The target is a pyridoxamine 5'-phosphate oxidase N-terminal domain-containing protein from Actinomycetes.

Target sequence: MLAEDVRVLAAGRTLGIFTTLMPGGQPQTSAVWPHADERHILVGTNDSRQKYRNVARDPRVNILLLDPDNSRRYIEVRGRVVQVVRGEEALALARTTFTKWTGSPQVRQAEGERVLLRVRAEHIHRKE

Starting nanobody, numbered sequentially along the chain: QVQLVESGGALVQPGGSLRLSCAASGFSVRVYEMSWYRQAPGKEREWVAAIFPGNSYTSYEDSVKGRFTISRDDARNTVYLQMNSLKPEDTAVYYCARLSFTDRGVIMYWGQGTQVTVSS

Here is the predicted structure of the unmutated complex.
């Protein structure tokens, strides 16, 4: 089970800094709009994006969750993608994250299919 | 057991105001994304407003921005929708909802709905 503070932060209006591994191990970092269920952090993306191709090959990831109300506070999650989900669940994630950040559940069309990445947290570091 | 009970729907004149309440039980409204949806006769249920966990950030569908305010009272475990400057096109059954992602997929918990009618 995710700790409540991690789940609440990830499911709130929180910017996530998501790092995946390129071929050869080079870190690649991007901003994401996270979410959470009771056990996992959720990241939505398209299967046409480099971050997807990276985790499909090597599931190790980092997510830095920045507290929107306190710039000195963050939670770092070191973990791995344990599931890639398509279909209605991935679309539901896209709709809620777009609503949270843009005010509209309309997800802009892009090349590829929406996917939901379930991230298992293996180590959590809290900066206060 | 998750339960959501809406109340406060009424018949009002255009330009009037109304406050809807959603009493929740079986969970804390503070830790879940809570939303209002509405459904006019013959139309699909559509999203109206959401309040997000933590710092109570809110979001609104464009046609209600500036007129509707979603809020919550954590101590009473209740979500509200304050509706001002009501228009005939706001006529609908209004539903409170909790969006949950689980190991088994997405679950939307719904209340029974409360009718809002805006007419002269």

All structures and binding effects here are computed predictions, so experiments might show something different.

## Round 1: F52R

Is any binding penalty predicted from F52R?

Result: Yes, a large one. In the parent (the best design so far), F52 of CDR2 rests against target K100. With arginine there, no reliable binding pose emerges, plausibly because a positive charge now faces a lysine. The starting design remains the parent.

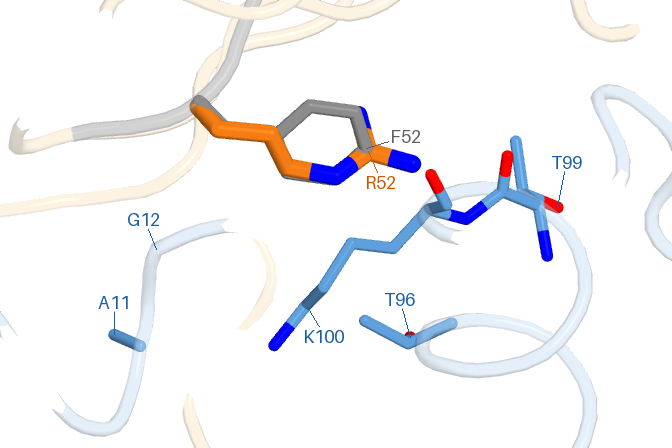
F52R near target T96, T99 and K100, with the old side chain in gray, the new one in orange and target residues in blue. These views use one predicted model apiece and draw its polar contacts as dashes; only those that persist from model to model count as bonds in the text.

## Round 2: S59D and V106Y

Do S59D and V106Y reduce the binder's affinity for the target?

Result: Yes, predicted affinity falls sharply, and both are dropped. In the parent, CDR2's S59 hydrogen-bonds to the backbone of target T99, while CDR3's V106 lies against target E89 and A92. The variant cannot be placed reliably. Aspartate may lose the hydrogen bond, or tyrosine may be too bulky.

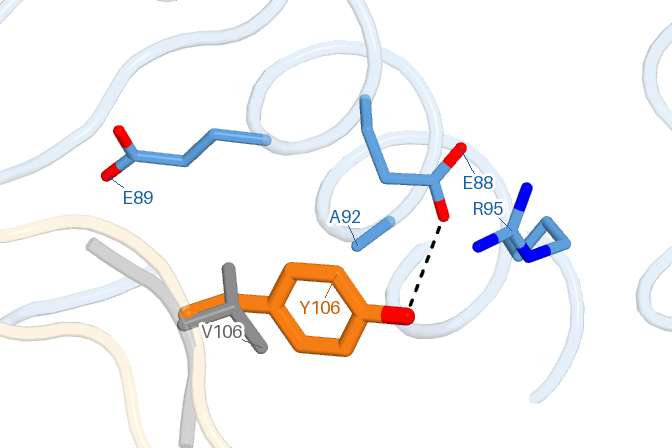
V106Y with target E88, E89, A92 and R95.

## Round 3: F52Q and N55R

Do F52Q and N55R undermine what the parent already does well?

Result: Yes, they severely undermine its predicted binding, so the parent stays. These CDR2 substitutions replace the ring against target K100 and the asparagine hydrogen-bonded to target D69. The new contacts are too uncertain to describe. Losing F52 may again matter, though N55R could also contribute.

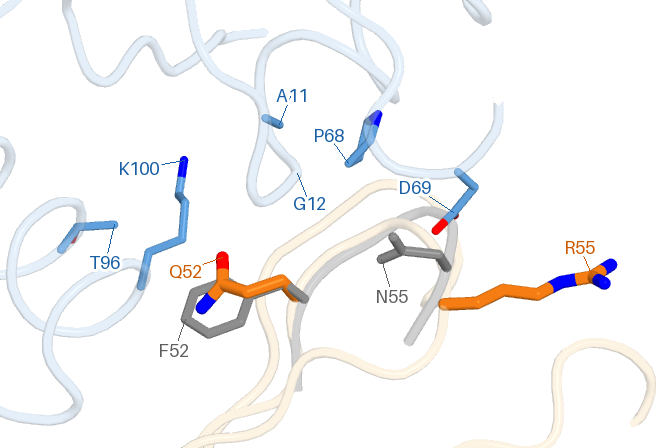
F52Q and N55R with target P68, D69 and K100.

## Round 4: D103Y and G105K

Is there a binding penalty from D103Y and G105K in CDR3?

Result: Yes, a penalty is predicted, and neither is kept. Binder position 103 trades a salt bridge with target R39 for packing against H40 and a backbone hydrogen bond to R118. Binder K105, like the glycine, only grazes target E89, and binder Y32 gains contact with target R7. These changes do not clearly explain the decline.

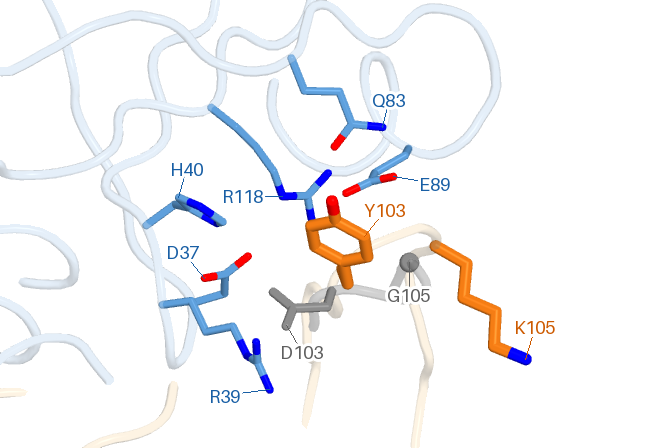
D103Y and G105K with target R39, H40, E89 and R118.

## Round 5: D103S

Does D103S lower affinity for the target?

Result: No, predicted affinity seems steady, and the parent is retained. Binder D103 pairs with target R39 but also sits near the like charge of target D37. Serine only brushes target D37 and R118, so losing an attraction and a repulsion may roughly cancel. Binder F101 also loses contact with target E89.

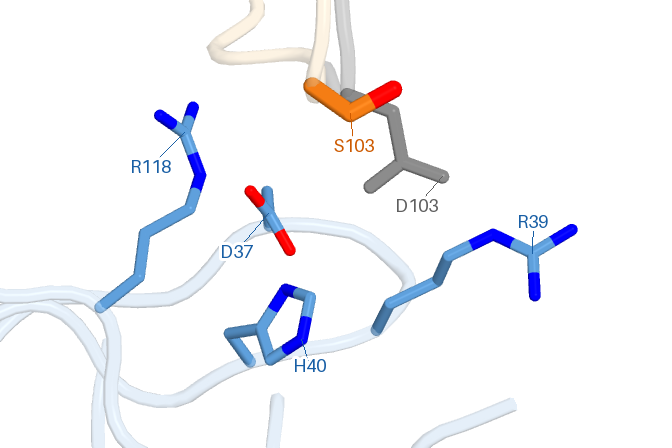
D103S among target D37, R39, H40 and R118.

## Round 6: R30S and S59Y

Do R30S and S59Y weaken the parent's hold on the target?

Result: Yes, the modelled hold is far weaker, and both are discarded. They remove the CDR1 arginine that forms a salt bridge with target E4 and put a large ring where serine fits against target T99. Either could be responsible, and no dependable pose is available to tell them apart.

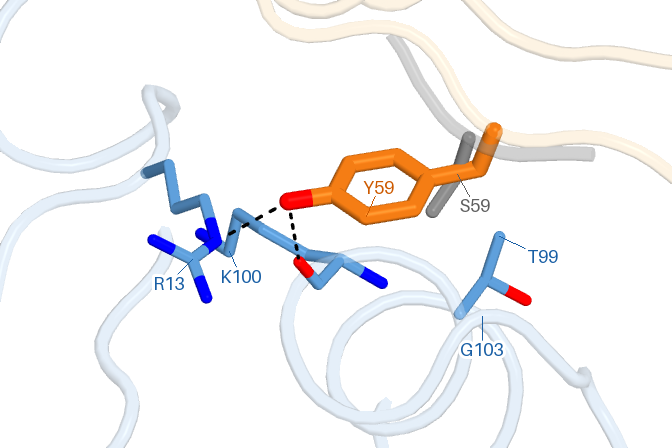
S59Y with target R13, T99, K100 and G103.

## Round 7: F52W and F101K

Do F52W and F101K carry a binding penalty?

Result: Yes, a heavy predicted penalty, with no convincing bound arrangement, so the parent stands. CDR3's F101 normally nestles among target H35, L42, E89, A92, L93, T96 and L116. Burying a charge in that largely nonpolar pocket is probably costly, although the larger ring at binder position 52 may hurt too.

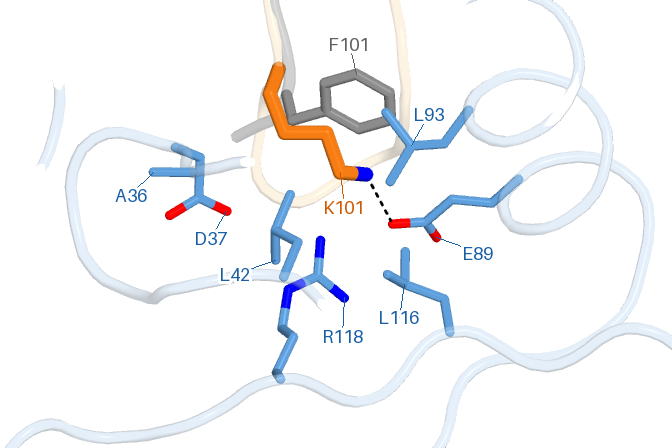
F101K with target L42, E89, L93 and L116.

## Round 8: V31L and D103E

Do V31L and D103E reduce the binder's affinity?

Result: No, predicted affinity increases, and this variant becomes the parent. CDR1's L31 keeps contact with target E4 but loses V8. Binder E103 keeps the salt bridge to target R39, meets H40 and no longer sits close to D37. Its extra length may ease repulsion, though neither substitution is tested alone. Elsewhere, binder F52 gains contact with target T99, and binder E33 loses its hydrogen bond to target H35.

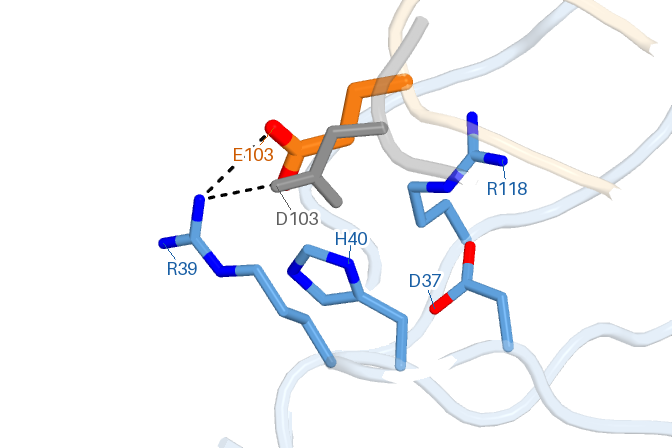
D103E among target D37, R39, H40 and R118.

## Round 9: G54L

Does G54L undermine the parent's binding?

Result: Yes, predicted binding weakens, so glycine stays. In CDR2, G54 hardly reaches target V8, whereas leucine contacts target V8, L9, G12 and P68. The added contacts do not explain the loss; perhaps the loop needs glycine's backbone freedom.

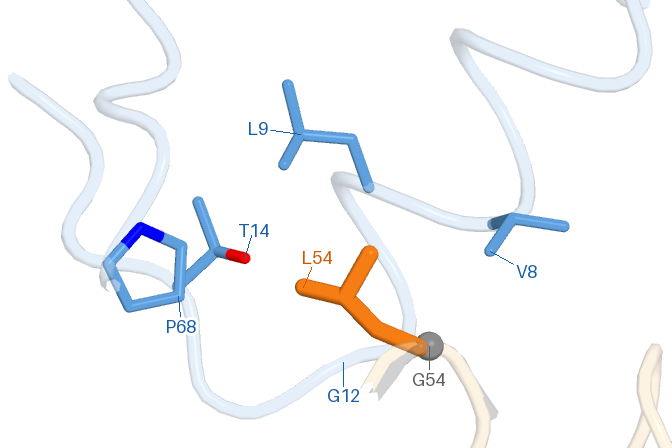
G54L with target V8, L9, G12 and P68.

## Round 10: N55A and T102R

Any binding penalty from N55A and T102R?

Result: Yes, there is a computed penalty, and neither carries forward. Alanine cannot make the hydrogen bond from binder N55 to target D69, while CDR3's position 102 keeps its backbone hydrogen bond to target R118. The missing bond is a plausible cause, but the arginine may share the blame.

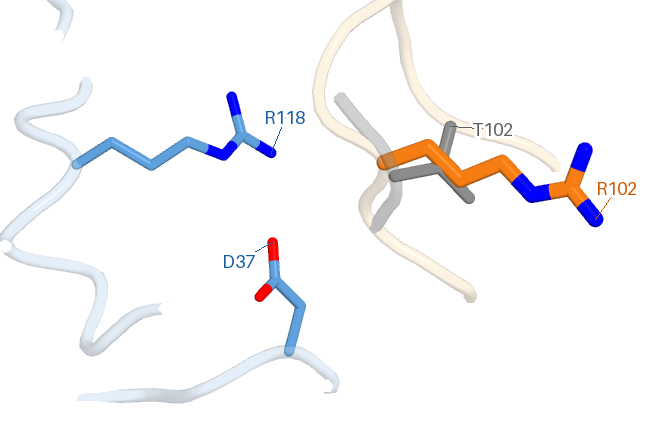
T102R beside target D37 and R118.

## Round 11: T102S

Does T102S reduce affinity for the target?

Result: No, modelled affinity is about the same, and the parent keeps T102. Both residues hydrogen-bond to target R118 through the binder's backbone, which suggests that threonine's methyl group adds little.

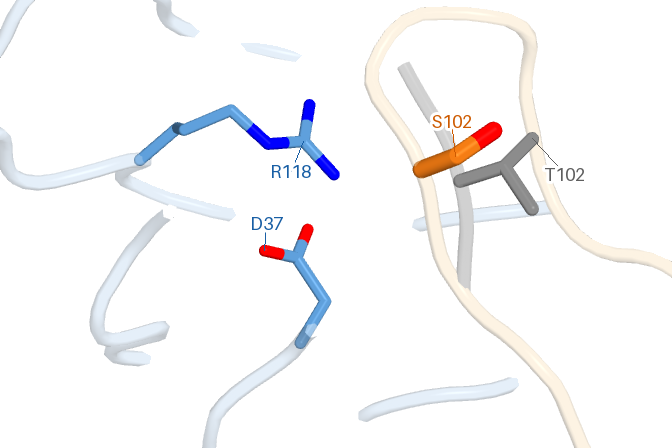
T102S beside target D37 and R118.

## Round 12: Y57A

Does Y57A undercut what the parent does well?

Result: No, it improves predicted binding and joins the parent. In CDR2, Y57 leans on target R13 and K100, while alanine touches only R13. Binder T58 gains a backbone hydrogen bond to that arginine, possibly because removing the ring allows a closer approach. Binder F101 loses its contact with target E89.

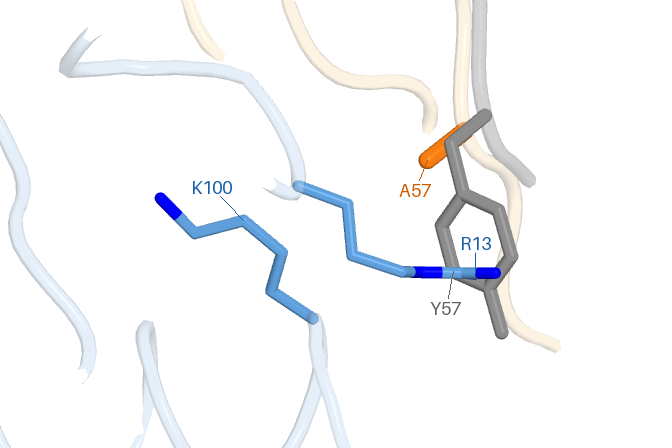
Y57A with target R13 and K100.

## Round 13: S56R and L99K

Is there any binding penalty from S56R and L99K?

Result: None; the prediction is a bonus, and both are adopted. CDR3's L99 only skims target T96, but lysine hydrogen-bonds to T96 and to the backbone of target A92, which it also lies against. These bonds may outweigh the nearby positive charge of target R95 and the lost contact between binder F101 and target L116. CDR2's position 56 has no stable contact before or after, though its contribution cannot be excluded.

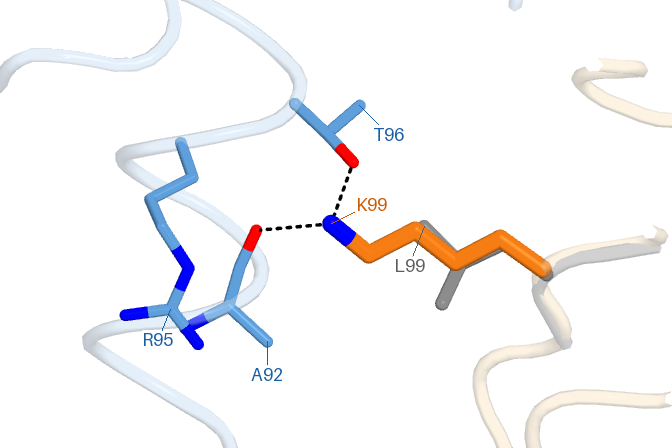
L99K with target A92, R95 and T96.

## Round 14: Y32F and F101L

Do Y32F and F101L lower the binder's affinity?

Result: Yes, predicted affinity drops steeply, and the parent is unchanged. Without its hydroxyl, CDR1's position 32 swaps a hydrogen bond to target E38 for packing against R7. Binder L101 stays in the pocket but misses target L42, suggesting a looser fit. Binder E33 also lets go of target T96, and framework W47 of target P105.

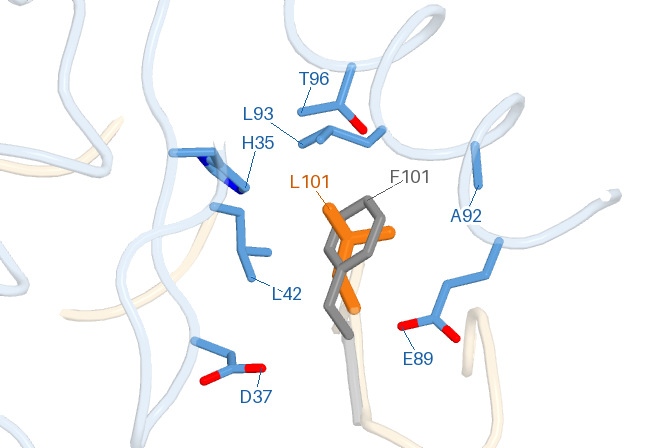
F101L among target H35, L42, A92, L93 and T96.

## Round 15: Y32F and S59R

Do Y32F and S59R undermine the parent's fit to the target?

Result: Yes, predicted binding is far worse, and neither is kept. Binder F32 again trades the bond to target E38 for contact with R7. Binder R59 hydrogen-bonds to the backbones of target T99 and K100 but brings a positive charge near R13. Binder L31, E33 and W47 lose contacts with target R7, T96 and P105, respectively. Y32F is a suspect in both rounds that include it, but is never isolated.

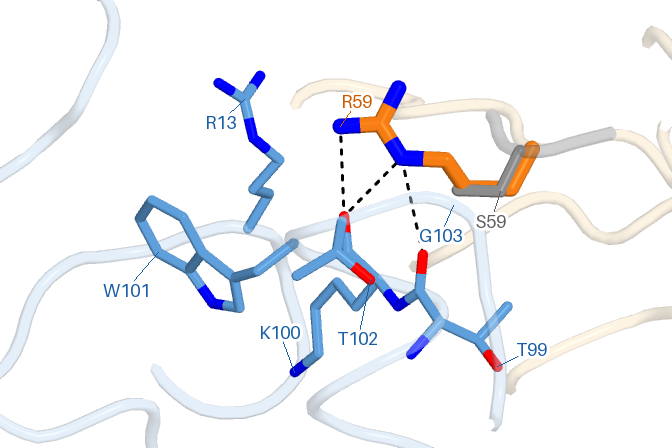
S59R with target R13, T99, K100 and G103.

## What does this target want from a binder?

The best design comes from round 13 and carries V31L, S56R, Y57A, L99K and D103E. It is predicted to bind far better than the start, with a confidently modelled interface.

Final sequence: QVQLVESGGALVQPGGSLRLSCAASGFSVRLYEMSWYRQAPGKEREWVAAIFPGNRATSYEDSVKGRFTISRDDARNTVYLQMNSLKPEDTAVYYCARKSFTERGVIMYWGQGTQVTVSS

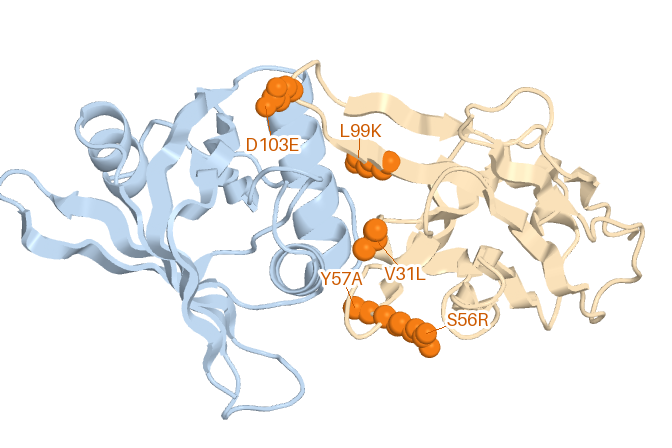
The final complex, with the target in pale blue, the binder in pale orange and the side chains that differ from the start as orange spheres.

The predictions favor aromatic rings at two binder positions: F101 in the pocket formed by target H35, L42, A92, L93 and T96, and F52 against target T99 and K100. Along the same target helix, they favor hydrogen bonds from binder E33, K99 and a small S59, with nonpolar packing from W47 and V106.

Around this core, the favored design pairs binder R30 with target E4 and the hydroxyl of binder Y32 with target E38. Small residues suit binder positions 54 and 57, and either threonine or serine serves at 102. Binder E103 ends up against target H40 and R118, so its earlier salt bridge appears dispensable.

The predictions disfavor arginine at binder position 52 and leucine at 54. They also argue against replacing F101, putting bulk or charge at 59, or removing the Y32 hydroxyl, though those warnings rest on paired substitutions.